The target was a bacterial phosphoribosylpyrophosphate synthetase.

Target sequence: MSIHAYRTVAEAVRALEQRGFTANFELIGKTFRAVESGKTFAPGDLTIVEHHRFEGASDPEELAVVYAIQAKDGTRGTLVDAYGVYANPDLSAFLKDVSIQEDRAA

Starting nanobody, numbered sequentially along the chain: QVKLEESGGGLVQAGGSLRLSCAASGRTFGNYAMGWFRQTPGKERELVAAIIWSSGSTHYADSVKGRFTISRDNAKSTVYLQMNSLKPEDTAVYYCAAKDFRTDASYWGPGTQVTVSS

All structures and binding outcomes described here were predicted by computation, and none was measured.

## Variant 1: F101L

F101L was predicted to weaken binding to the target. In the binder's CDR3, F101 had rested against the target's helix residue V9 and strand residue V80, and made a main-chain hydrogen bond with target A10. The leucine variant could not be placed reliably on the target. Leucine is also hydrophobic, but may have lacked the reach and flat face needed to span these valines. The starting nanobody remained the working design.

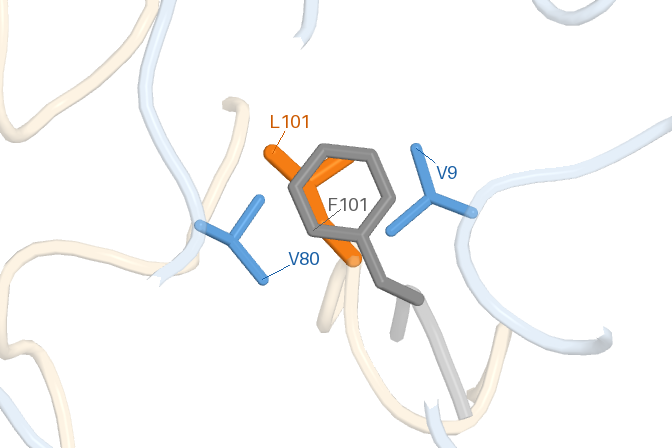
F101L beside target V9 and V80, with the old side chain in gray, the new one in orange and target residues in blue. Throughout, dashed lines are the polar contacts of just the one model drawn; a bond that most other predictions lack is treated as absent in the text.

## Variant 2: S54G

The S54G change seemed to help predicted binding. In CDR2, serine had lain against target E26 and hydrogen-bonded to the backbone of target V80. Glycine gave up these contacts but kept the main-chain hydrogen bond to target L27. Since the modelled contacts showed only losses, they did not explain the gain; perhaps glycine's conformational freedom eased the loop's fit against the strand. S54G entered the working design.

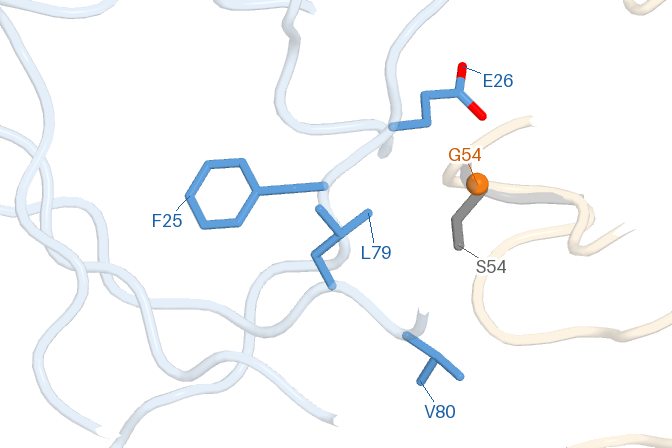
S54G with target F25, E26, L79 and V80.

## Variant 3: D104T

The D104T variant probably bound the target less well, according to the prediction. D104 of CDR3 had only grazed target A10, yet the threonine variant yielded no dependable model of the complex. So marginal a contact offered little explanation, although the aspartate may have helped to shape its own loop. D104 was retained.

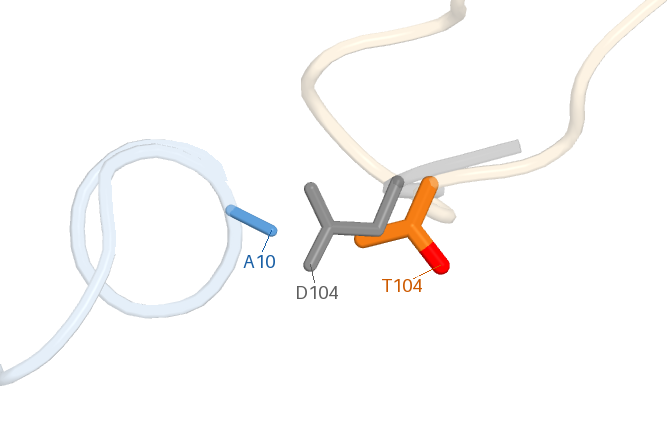
D104T near target A10.

## Variant 4: T58Y

T58Y strengthened computed binding to the target. T58 of CDR2 had made a main-chain hydrogen bond with target Y86. Tyrosine bonded instead with the backbone of target A87 and also packed against that residue, while binder I52 gained contact with target Y86. The broad ring may have favored a closer fit between CDR2 and this target loop. The working design now carried S54G and T58Y.

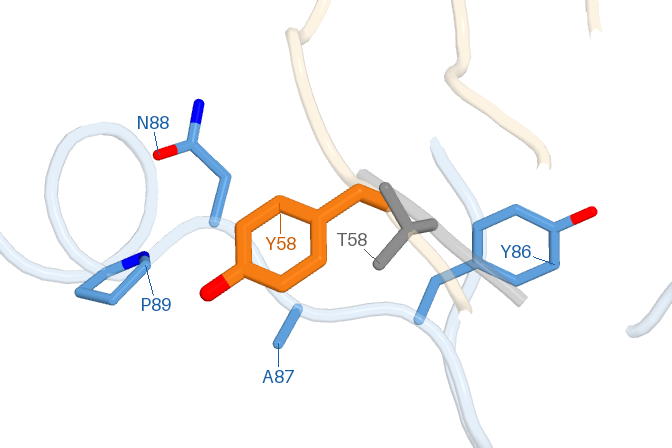
T58Y beside target Y86, A87, N88 and P89.

## Variant 5: F101L

The F101L change, made this time in the updated working design, seemed to hurt predicted binding badly. Leucine still touched target V80, but lost the packing on V9 and the main-chain bond to A10, suggesting that the ring had held CDR3 to the target helix.

CDR2 changed too. Binder I52 and S57 lost their packing on target Y86, and the main-chain bond of binder Y58 moved from target A87 to Y86. New hydrogen bonds from binder S55 and S57 to the backbones of target V80 and N88, respectively, evidently did not compensate. F101 stayed.

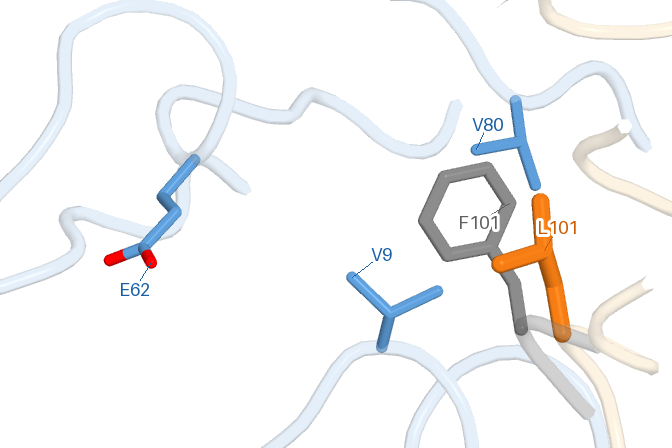
F101L with target V9, E62 and V80.

## Variant 6: G56N

The G56N variant was predicted to bind the target far worse. G56, in the CDR2 turn, had made only glancing contact with target A87 and N88, and with asparagine no reliable bound arrangement emerged. Glycine can adopt backbone angles that strain most residues and needs no room for a side chain; either property could have mattered here. The mutation was discarded.

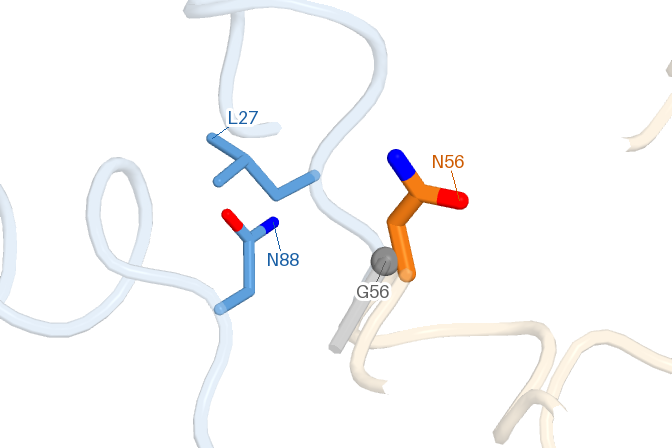
G56N with target L27 and N88.

## Variant 7: S57D

S57D sharply weakened predicted binding. In CDR2, S57 had hydrogen-bonded to target D81 and lain against target Y86. The aspartate variant could not be positioned with confidence. A serine hydroxyl can donate a hydrogen bond to a carboxylate, whereas a charged aspartate cannot, and it would probably have repelled D81 as well. The working design kept S57.

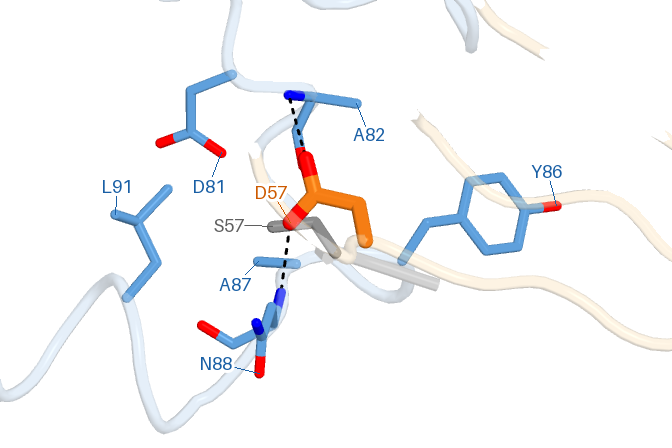
S57D among target D81, A82, Y86, A87, N88 and L91.

## Variant 8: S57G

The S57G change seemed to do considerable harm to modelled binding. Glycine merely brushed target D81, Y86 and N88, without the serine's hydrogen bond or packing. Binder I52 also lost contact with target Y86, and binder Y58 lost both its bond and its packing with target A87. Because glycine adds neither charge nor bulk, the result suggested that serine actively supported the neighboring contacts. S57G was set aside.

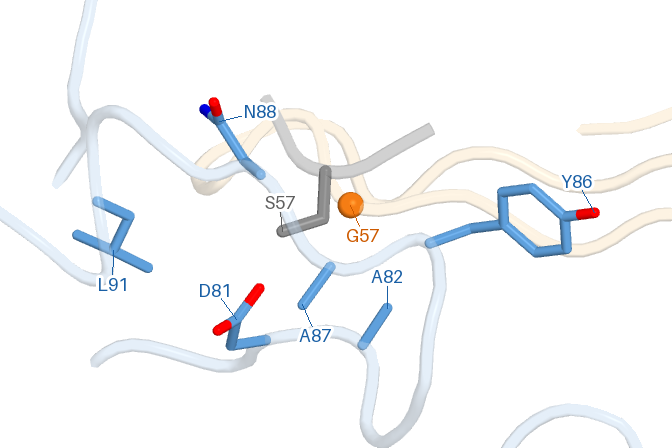
S57G with target D81, A82, Y86, A87, N88 and L91.

## Variant 9: T103S

The T103S variant probably bound the target worse, as modelled. T103 of CDR3 had lightly touched target A10 and R14; serine, lacking the methyl group, reached only R14. In CDR2, binder I52 and S57 lost their packing on target Y86, the main-chain bond of binder Y58 moved from target A87 to Y86, and S57 gained a bond to the target N88 backbone. How so small a mutation could cause these distant changes was unclear. T103 was kept.

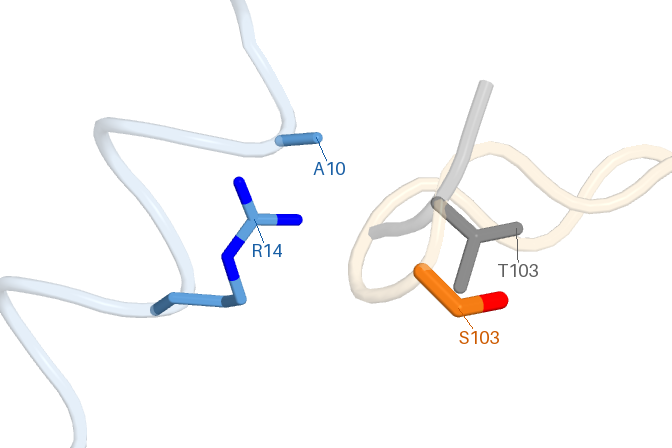
T103S near target A10 and R14.

## Variant 10: G56L

G56L was predicted to weaken binding severely. Where glycine had skimmed target A87 and N88, leucine left the binder without a credible placement. A polar and a hydrophobic replacement had now fared similarly, pointing to limited space or backbone geometry rather than polarity as the likely constraint. The working design was unchanged.

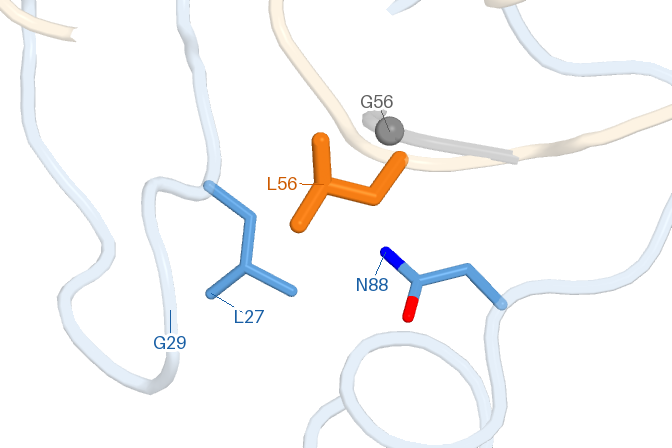
G56L, laid onto the earlier design's pose, with target L27, G29 and N88.

## Variant 11: S57Y

The S57Y change seemed to hurt greatly in the prediction. It replaced the serine that bonded to target D81 and packed against target Y86, and no trustworthy complex resulted. Tyrosine also carries a hydroxyl, but at the far end of a large ring, probably too far out to reproduce the bond without crowding the target loop. Serine was again retained.

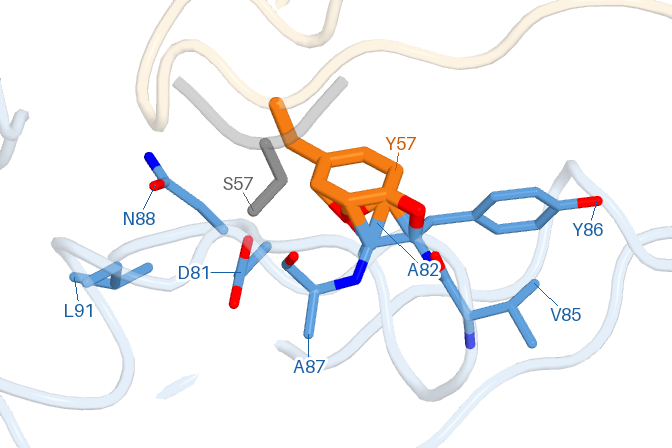
S57Y with target D81, A82, V85, Y86, A87, N88 and L91.

## Variant 12: S106T

The S106T variant was expected to bind the target less well. Neither residue at this CDR3 position made a persistent contact with the target. Nevertheless, binder I52 and S57 lost their packing on target Y86, and binder Y58 lost its main-chain bond to target A87. No direct contact accounted for this, so any effect was presumably indirect. S106T was not carried forward.

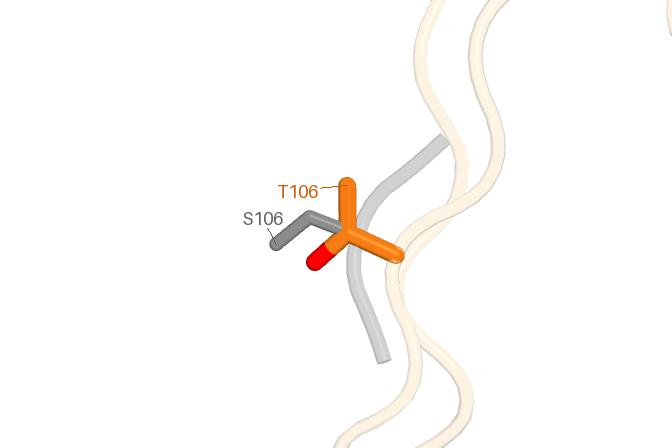
S106T, with no target residue close enough to be drawn.

## Variant 13: Y58V

Y58V weakened predicted binding to the target. Tyrosine had both bonded to and packed against target A87, whereas valine only grazed target Y86. Binder S57 picked up packing on target A87 and a bond to the target N88 backbone, but both it and binder I52 lost their packing on Y86. Like the original threonine, valine is short and branched, and may have been too small to support the fit seen with tyrosine. Y58 remained.

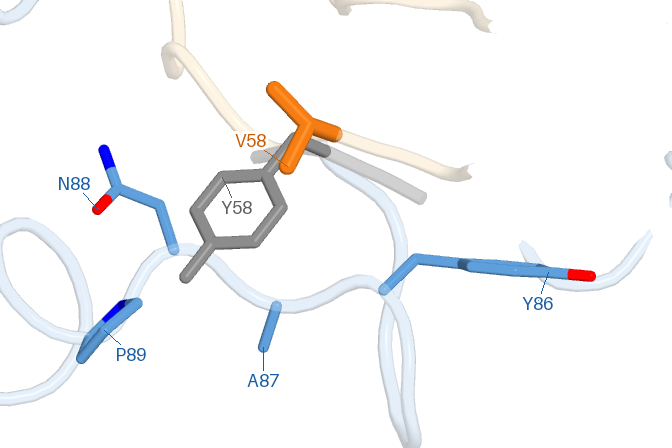
Y58V beside target Y86, A87, N88 and P89.

## Variant 14: Y58L

The Y58L change seemed to hurt computed binding. Leucine lost the contacts with target A87 and made a main-chain bond to target Y86, as threonine had. Binder S57 again gained contacts with target A87 and N88, while binder I52 and S57 came off Y86 and binder H59 came off target V85. A larger aliphatic side chain thus appeared unable to stand in for the tyrosine ring. The working design kept Y58.

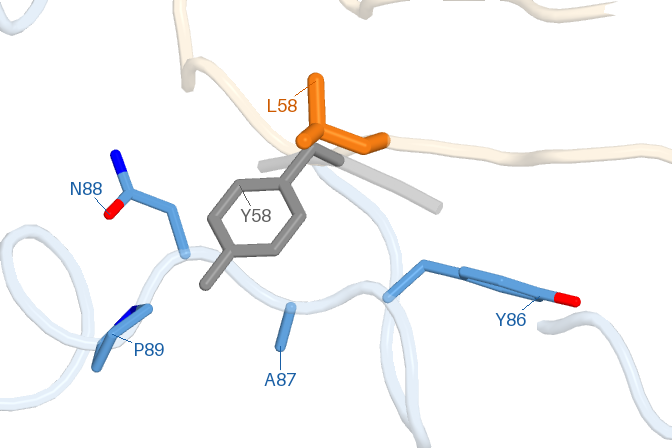
Y58L with target Y86, A87, N88 and P89.

## Variant 15: F101Y

The F101Y variant probably bound the target better, according to the prediction. Tyrosine preserved phenylalanine's packing on target V9 and V80 and its main-chain bond to target A10, and binder S57 gained packing on target A87. Set beside the leucine results, this supported a preference for an aromatic ring. The added hydroxyl showed no hydrogen bond to the target, so the source of its advantage was uncertain. F101Y joined the working design.

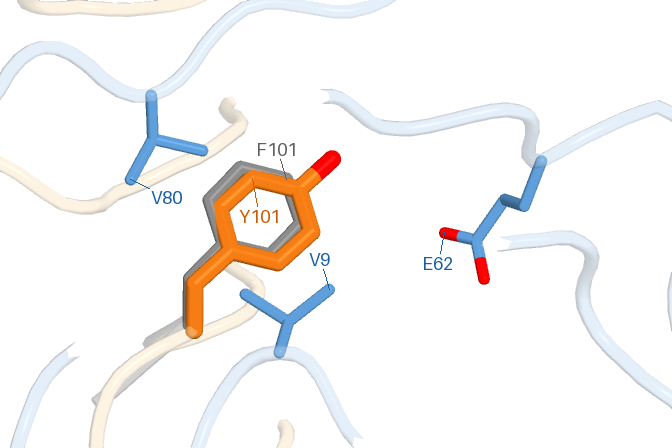
F101Y with target V9, E62 and V80.

## Variant 16: S57R

S57R greatly weakened predicted binding. S57 had been hydrogen-bonded to target D81 and nestled against target Y86 and A87; the arginine variant gave no convincing complex. Although arginine could in principle pair with D81, its long side chain probably could not fit where serine had. S57 was retained.

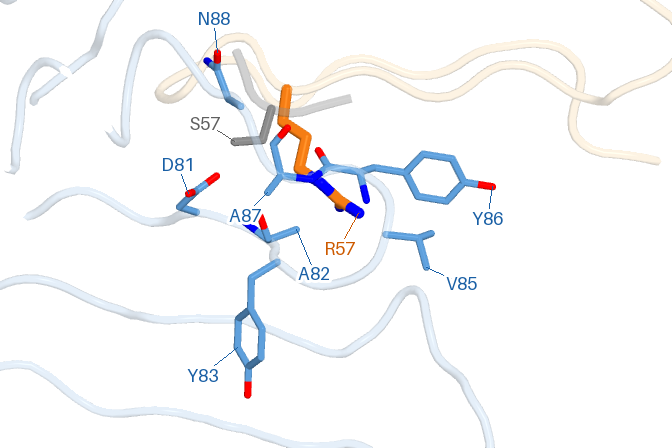
S57R among target D81, A82, Y83, V85, Y86, A87 and N88.

## The final design

The best design carried S54G, T58Y and F101Y. It was predicted to bind far better than the starting nanobody, and its interface was modelled with confidence.

Final sequence: QVKLEESGGGLVQAGGSLRLSCAASGRTFGNYAMGWFRQTPGKERELVAAIIWGSGSYHYADSVKGRFTISRDNAKSTVYLQMNSLKPEDTAVYYCAAKDYRTDASYWGPGTQVTVSS

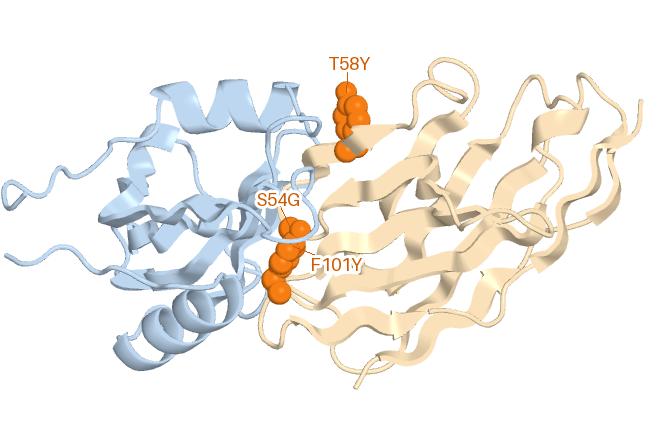
The whole final complex, with the target in pale blue, the binder in pale orange and side chains that differ from the start as orange spheres.

## What the predictions favored

Against target D81 and the V85 to N88 loop, the predictions favored a compact CDR2 followed by an aromatic residue. Binder position 57 called for serine, apparently because it was small yet could hydrogen-bond to D81, as binder S55 also did. Glycine was preferred at binder position 56, and at 54, where the backbone paired with target L27. Tyrosine at 58 sat against target A87, while binder A50, I52 and H59 packed around target Y86.

At target V9 and V80, the predictions favored an aromatic ring at binder position 101, with tyrosine ahead of phenylalanine. Other modelled contacts went untested by mutation: binder R102 formed a salt bridge with target E17 despite the nearby like charge of R14, binder F29 and N31 lay against target N24 and V80, and framework R72 and N74 hydrogen-bonded to target L27 and E26, respectively.

The predictions argued against adding a side chain at binder position 56, removing or enlarging the serine at 57, and exchanging the rings at 58 or 101 for aliphatic groups. They also favored leaving binder T103, D104 and S106 alone, since even modest mutations there lowered predicted binding despite little or no direct contact with the target.